The starting design was a 92-residue minibinder that lay against its target, excisionase, by pairing its first strand with a target strand and resting its first helix alongside. All structures and effects on binding described here were computed, not measured.

Target sequence: MMTQNKIIFHLTNDKTAESCGAEQSEIERLVSQFNNGHLMRIGKLYINPRELVAFIIEEDKEVE

Starting binder sequence: PSEEEVLRAIIENALRAARDAIDRVAKTGKPLNILVFMNVPEEELEKLDGRIRVERRVRRGKNGNLVEAEITVEPLPRGKARVRLRLRRLPQ

This is the structural model for those sequences.
Amino acid sequence: MMTQNKIIFHLTNDKTAESCGAEQSEIERLVSQFNNGHLMRIGKLYINPRELVAFIIEEDKEVE
Amino acid sequence: PSEEEVLRAIIENALRAARDAIDRVAKTGKPLNILVFMNVPEEELEKLDGRIRVERRVRRGKNGNLVEAEITVEPLPRGKARVRLRLRRLPQ
Repeated sequence: MMTQNKIIFHLTNDKTAESCGAEQSEIERLVSQFNNGHLMRIGKLYINPRELVAFIIEEDKEVE
Repeated sequence: PSEEEVLRAIIENALRAARDAIDRVAKTGKPLNILVFMNVPEEELEKLDGRIRVERRVRRGKNGNLVEAEITVEPLPRGKARVRLRLRRLPQ
């Protein structure tokens, strides 16, 4: 977990979802999908951006 | 809402989304950088006029330790915002 990116999704109605181990290219695509209002896919998760309150990417490899 | 109120809401929402990370920093003392992406009503976001804003806030973790967040708010097109949080535990 500390060696790979962790993505946390905060959805409407206080629901959350989590993805671990995403590669950088997958994260870049996810951000692009979010920015364009397209259906977001990461691993086995499908996230409707209209139901997303926020999502978080932790940058744990570079502290400071 | 005013520009200040919009900015405050974005910051509060980002800090709320980062609550688990804040608690971990409070517990471990290990600094953490995180990115928070969120939706903001486009009419509200326009009040920021595309300007990047930097703010600082202090939050208390569950264990009572204080965590300082350096918050960079970047408005993005189509009602989106990117918020970068640099979290560090304050001396107790």

Backbone hydrogen bonds joined binder N33, L35 and F37 to target E59, I57 and F55, respectively. Side chains alternate along a strand, so this pairing had two faces. On one, binder F37 nestled among target V31, F34, F55 and I57. On the other, binder I34 and V36 met target I56, as did A17 from the binder's helix. Binder R24 formed a salt bridge with target E58, while binder R78 and K80 reached the target helix around N35. Each mutant was compared with the parent sequence, meaning the best design up to that point.

V36Y, in the binder's pairing strand, ranked far worse. Valine had rested against target I56, whereas the tyrosine mutant could not be placed reliably on the target. The large ring probably did not fit so close to the paired backbones.

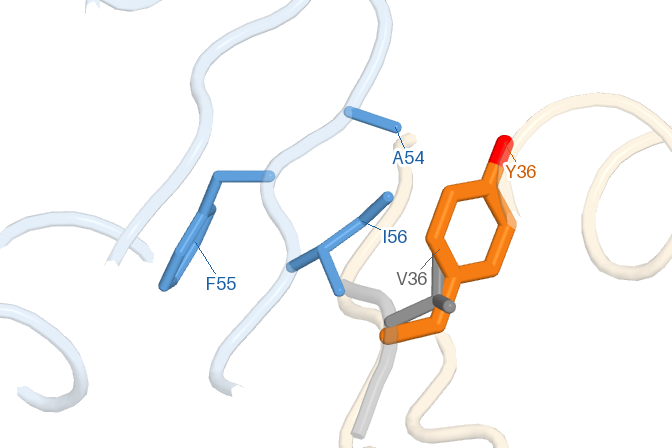
Binder V36Y, with the old side chain in gray, the new one in orange, and target A54, F55 and I56 in blue. These views use one predicted model apiece and draw its polar contacts as dashes; the description keeps to bonds found in a majority of the models.

Together, L32M, L35M and F37L in the same strand scored far below the parent sequence. Binder M32 made fuller contact with target E58, and M35 kept its backbone bond, but L37 no longer reached target I57. Binder A17 also lost its backbone hydrogen bond to target H10, and binder I34 left target I56. Leucine may have underfilled the space occupied by phenylalanine, though that change was not tested alone.

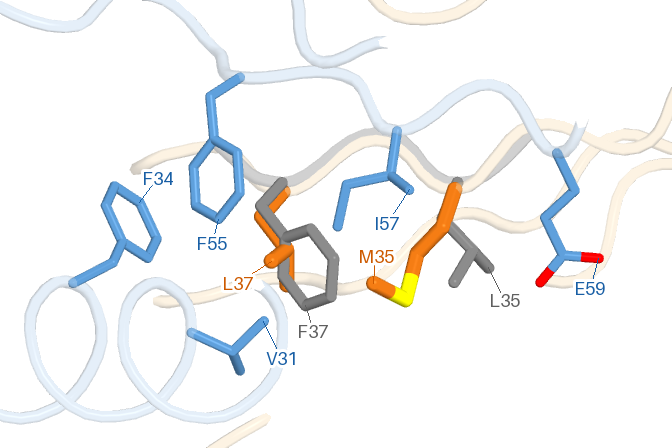
Binder F37L and L35M beside target V31, F34, F55, I57 and E59.

L35R was a better predicted binder and became the parent sequence. Leucine had offered only a backbone bond to target I57. Arginine kept that bond, laid its long side chain against I57 and formed a salt bridge with target E59, which plausibly explains the gain.

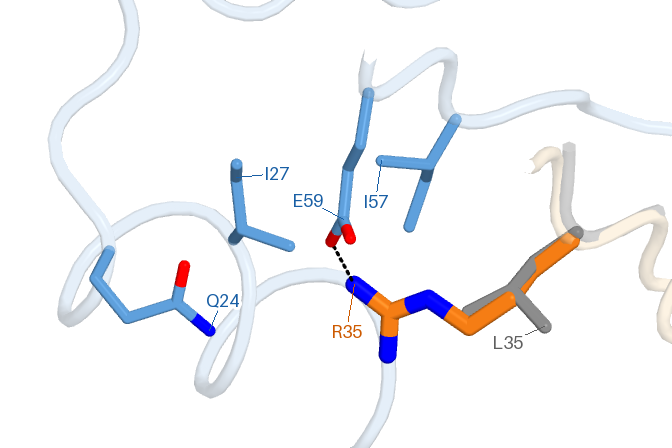
Binder L35R with target Q24, I27, I57 and E59.

At the same position, R35I ranked far lower. The backbone bond survived, but both of arginine's added contacts vanished, and binder M38 lost contact with target A54. Isoleucine is uncharged and branches near the backbone, so both chemistry and shape may have counted against it.

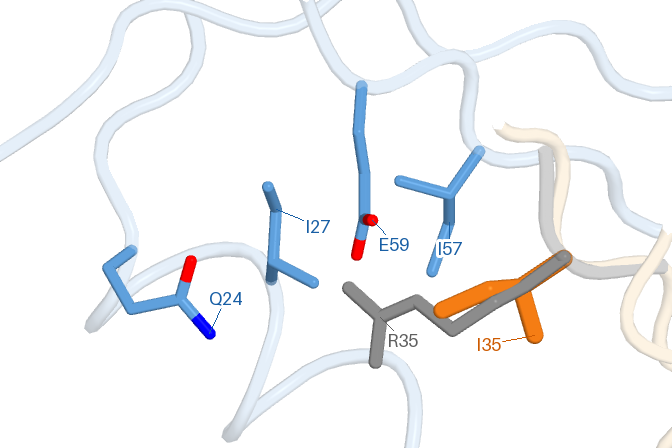
Binder R35I near target Q24, I27, I57 and E59.

R86Y, in the binder's fourth strand, left the ranking about the same and was not kept. Arginine had only grazed target E64 in the parent sequence, and tyrosine found no lasting partner, suggesting a peripheral position.

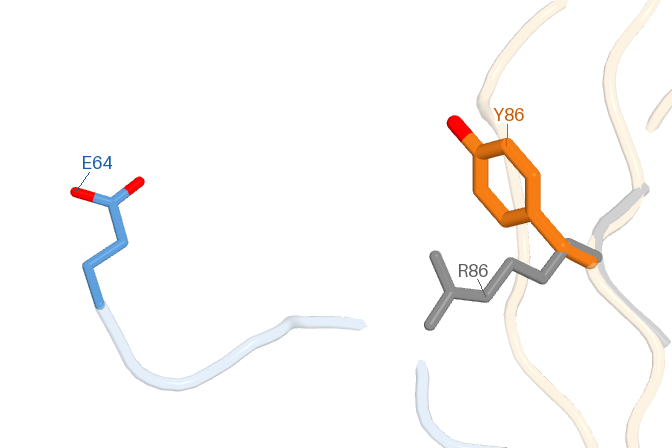
Binder R86Y and target E64.

In the binder's first helix, A21Q was predicted to stabilize the complex and was carried forward. Alanine had scarcely reached target E58, while the longer glutamine formed a hydrogen bond with it, a natural pairing of amide and carboxylate. This apparently outweighed two losses: binder A17's contact with target I56 and binder N39's hydrogen bond to the backbone of target L52.

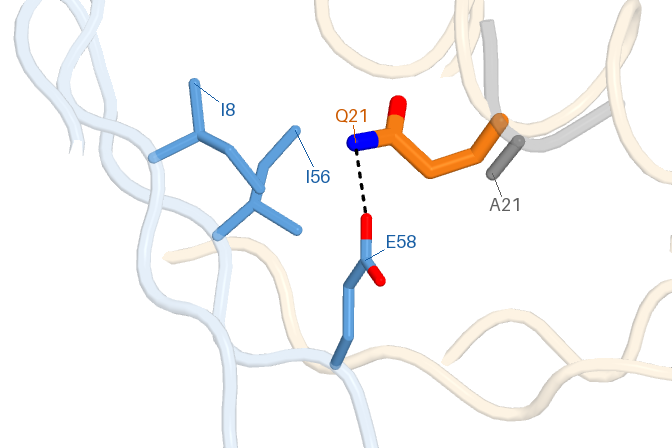
Binder A21Q facing target I8, I56 and E58.

The combination of Q21Y, I34V and R35L ranked worse. Binder Y21 lay across target I8, I56 and E58 but lacked glutamine's hydrogen bond. The shorter binder V34 kept target I56 and lost E58, while binder L35 touched target E59 without a salt bridge. Trading polar bonds for packing may have been costly, but the three effects could not be separated.

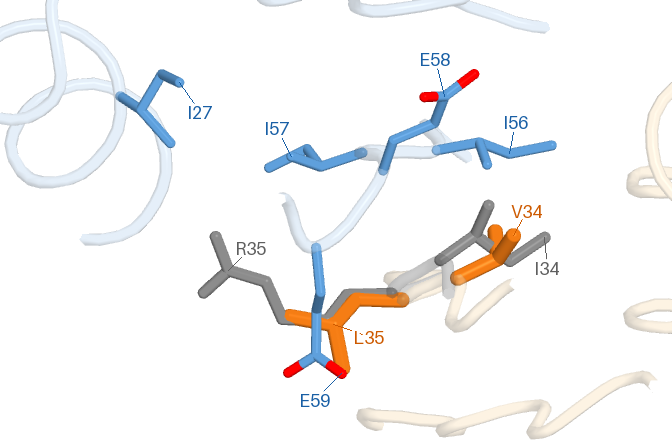
Binder R35L and I34V with target I27, I56, I57, E58 and E59.

N39W, toward the end of the pairing strand, gave a poorer predicted binder. Asparagine had brushed target F34, P49, L52 and V53, whereas tryptophan leaned on F34 and hydrogen-bonded to the L52 backbone. These firmer contacts did not explain the decline.

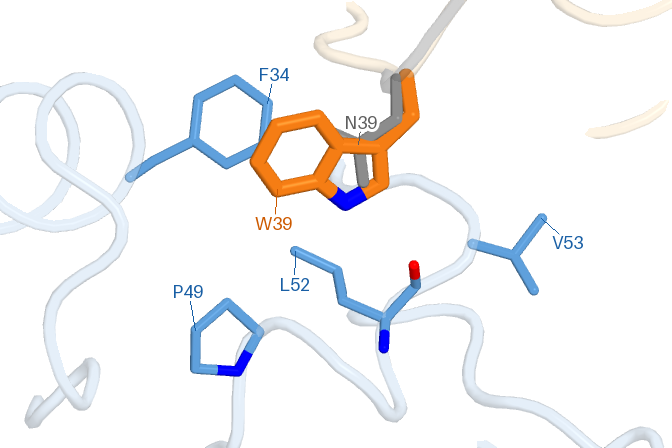
Binder N39W among target F34, P49, L52 and V53.

A mutant carrying R35L, M38F and E55G scored above the parent sequence, and all three substitutions were kept. Returning to leucine gave up the salt bridge to target E59 and the side-chain contact with target I57. Binder F38, however, settled against target A54, which methionine had only skimmed. Position 55, in the binder's second strand, made no stable target contact before or after. A broad ring covering a small alanine is a plausible source of the gain, but the credit belongs to the set.

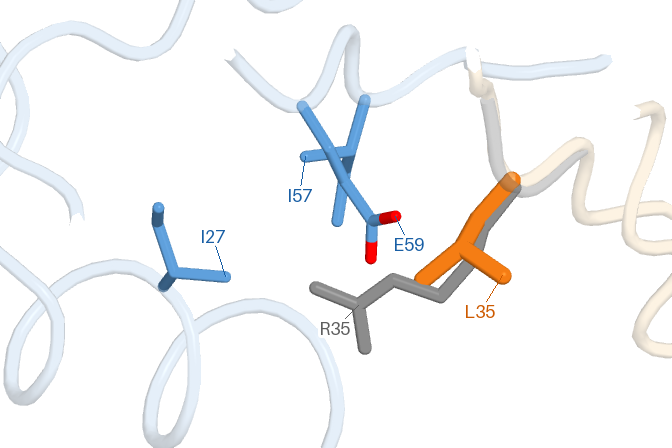
Binder R35L alongside target I27, I57 and E59.

K80I, in the binder's fourth strand, ranked lower. Both side chains lay against target F34 and N35, so the contacts offered no clear cause. Lysine's flexibility or charge may suit this partly polar spot.

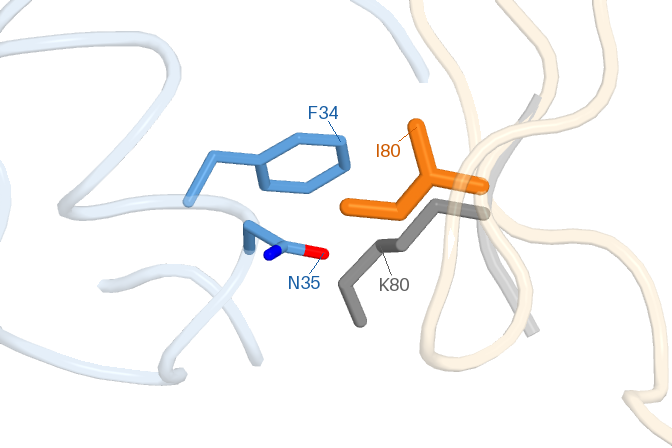
Binder K80I next to target F34 and N35.

With L32N, early in the pairing strand, the ranking was essentially unchanged, and the parent sequence stayed. Leucine's contact with target E58 gave way to glancing contacts with E58 and E59, which suggests it had contributed little.

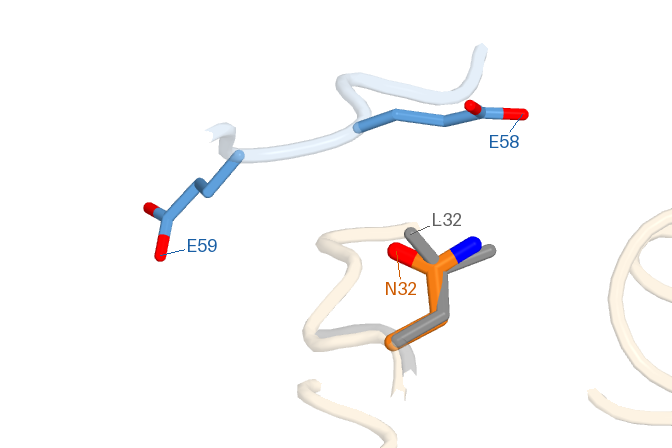
Binder L32N beside target E58 and E59.

Combining Q21L, F37Y and K80M was predicted to destabilize the complex greatly. Binder L21 touched target I8, I56 and E58 but could not supply the hydrogen bond. Binder Y37 lost target F34, while binder M80 added target V31 to lysine's contacts. The missing bond and a hydroxyl pushed into a nonpolar patch are both reasonable suspects.

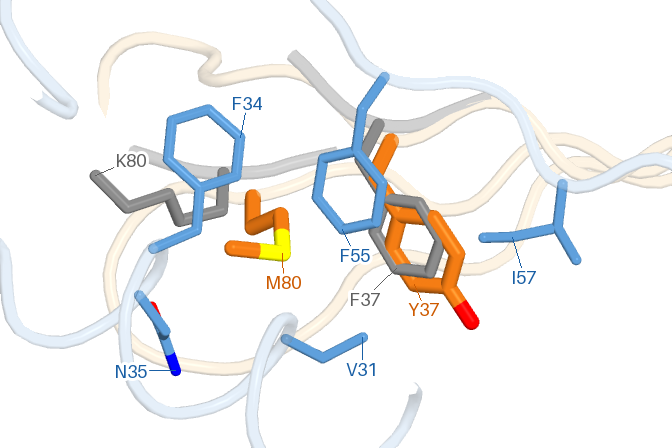
Binder F37Y and K80M with target V31, F34, N35, F55 and I57.

The mutant with Q21A, N33K and F38W ranked far worse. Alanine removed the hydrogen bond to target E58. Binder K33 kept its backbone pairing with target E59 but brought a positive charge near target K61, where repulsion would be expected. Binder W38 spread onto target V53 as well as A54, though its own effect was hidden within the set.

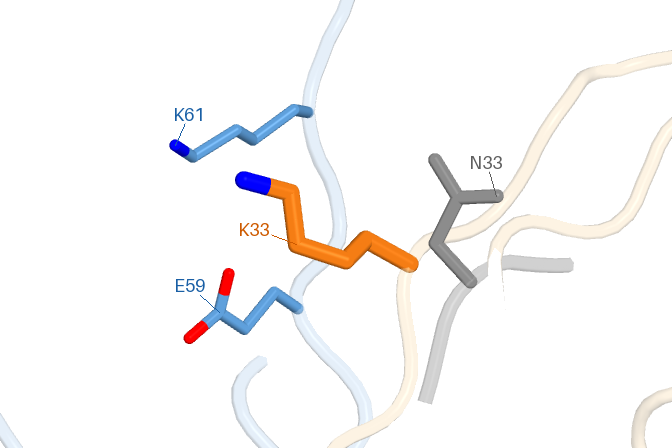
Binder N33K near target E59 and K61.

Q21A alone scored far below the parent sequence. Along with the hydrogen bond to target E58, it lost binder A17's bond to target H10 and binder I34's contact with target I56, as the preceding mutant had. Glutamine therefore seemed to help seat the surrounding interface, and its removal could have accounted for much of the previous drop.

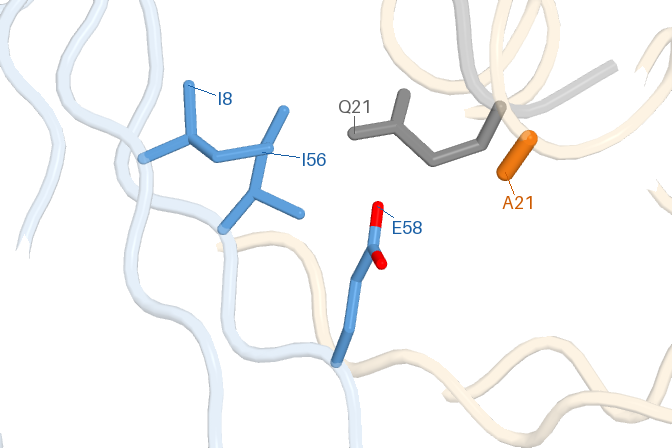
Binder Q21A opposite target I8, I56 and E58.

P31V, in the loop before the pairing strand, ranked about level and was not adopted. Proline had no persistent partner in the parent sequence. Valine reached E64 at the very end of the target chain, a contact that seemed to add little.

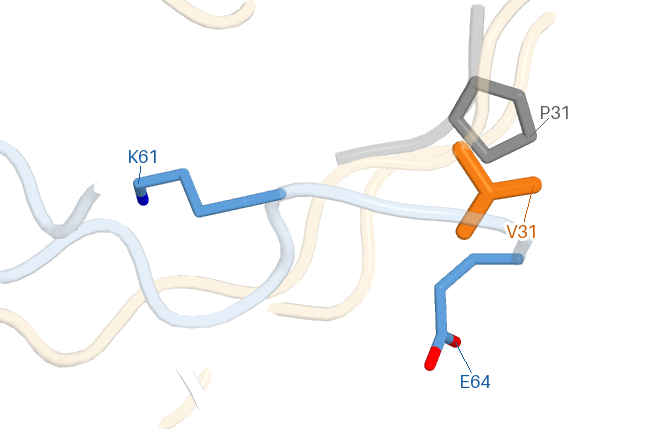
Binder P31V with target K61 and E64.

Back in the pairing strand, V36M was a far poorer predicted binder. Methionine still met target I56, although binder I34 lost target E58 and a few contacts appeared elsewhere. Those shifts hardly explained so large a fall. Taken with V36Y, the result suggests that this site favors valine's compact, strand-friendly shape.

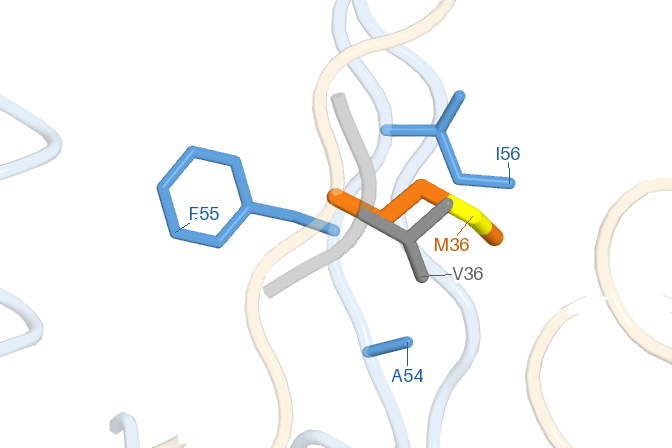
Binder V36M against target A54, F55 and I56.

F38V, R57V and P75G together ranked lower. Binder V38 only grazed target F34, V53 and A54, where phenylalanine had rested firmly on A54. Binder positions 57 and 75, in the second and third strands, had no lasting target contacts in either form, so any effect from them was probably indirect.

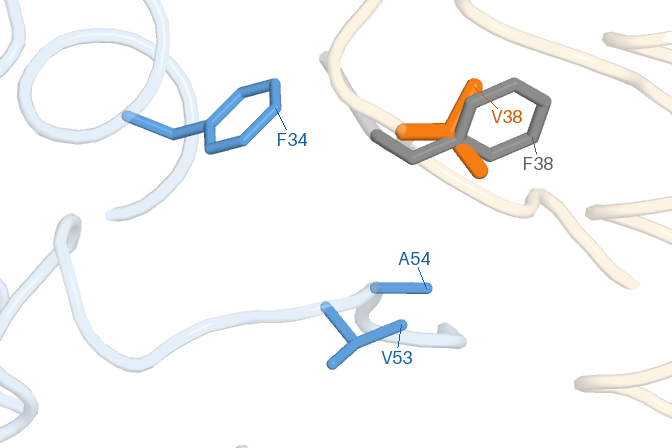
Binder F38V, from the triple mutant, with target F34, V53 and A54.

On its own, F38V also ranked worse. The contact with target A54 faded in the same way, showing that the other two substitutions were not needed for a decline. Valine was probably too short to cover this patch.

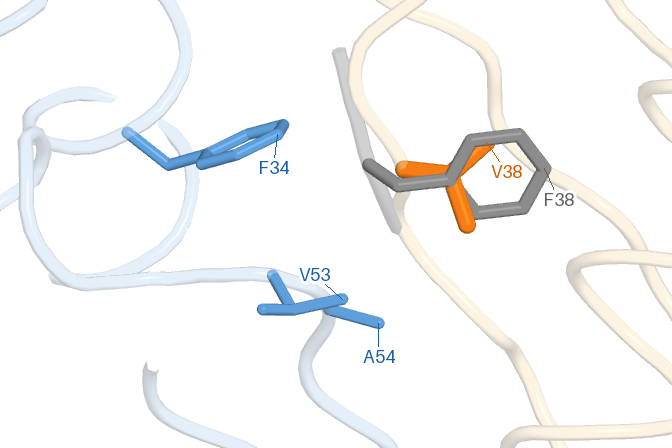
Binder F38V as a single substitution, beside target F34, V53 and A54.

The set of N33H, L35V and K80T scored below the parent sequence. Both strand positions kept their backbone bonds, but binder H33 lost asparagine's additional contact with target E59. Binder T80 stayed against target F34 and hydrogen-bonded to target N35, which also gained bonds from binder P77 and R78. These new bonds did not bring a better prediction, and no single cause stood out.

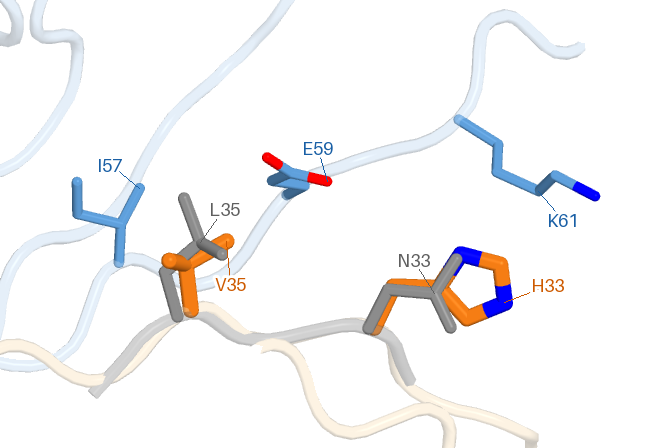
Binder N33H and L35V with target I57, E59 and K61.

The best design overall came from the R35L, M38F and E55G mutant, and it ranked far better than the start. Because position 35 had returned to leucine, its net substitutions were A21Q, M38F and E55G. Its confidently modelled interface retained the original strand pairing and included a salt bridge from binder R84 to target E59.

Final binder sequence: PSEEEVLRAIIENALRAARDQIDRVAKTGKPLNILVFFNVPEEELEKLDGRIRVGRRVRRGKNGNLVEAEITVEPLPRGKARVRLRLRRLPQ

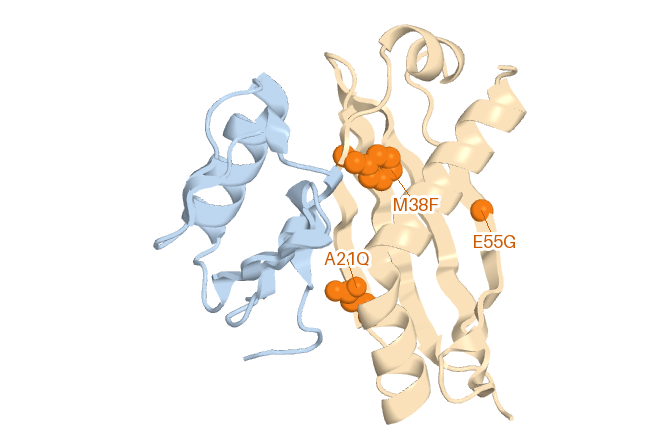
The final complex, with the target in pale blue, the binder in pale orange and the side chains that differ from the start as orange spheres.

Against this target, the predictions favor a binder strand whose positions 33, 35 and 37 pair with the backbone of target E59, I57 and F55. Along that strand, they favor a compact valine at 36 beside isoleucine at 34, both against target I56, and phenylalanine at 38 over target A54. Phenylalanine at binder 37 appears to suit the patch formed by target V31, F34, F55 and I57, although its replacements were tested only in combinations. The target's acidic residues seem to want polar partners, especially binder Q21, alongside R24, for target E58. Arginine at binder 35 helped as a single substitution and reached target E59, but the best design did without it.

The predictions argue against larger residues at binder 36, alanine at 21, isoleucine at 35 or 80, valine at 38 and tryptophan at 39, and more tentatively against a positive charge near target K61. The single substitutions at binder 31, 32 and 86 made little difference. Extra contacts alone were a poor guide: the favored design combined well-fitted nonpolar side chains along the paired strand with a hydrogen bond from the helix to target E58.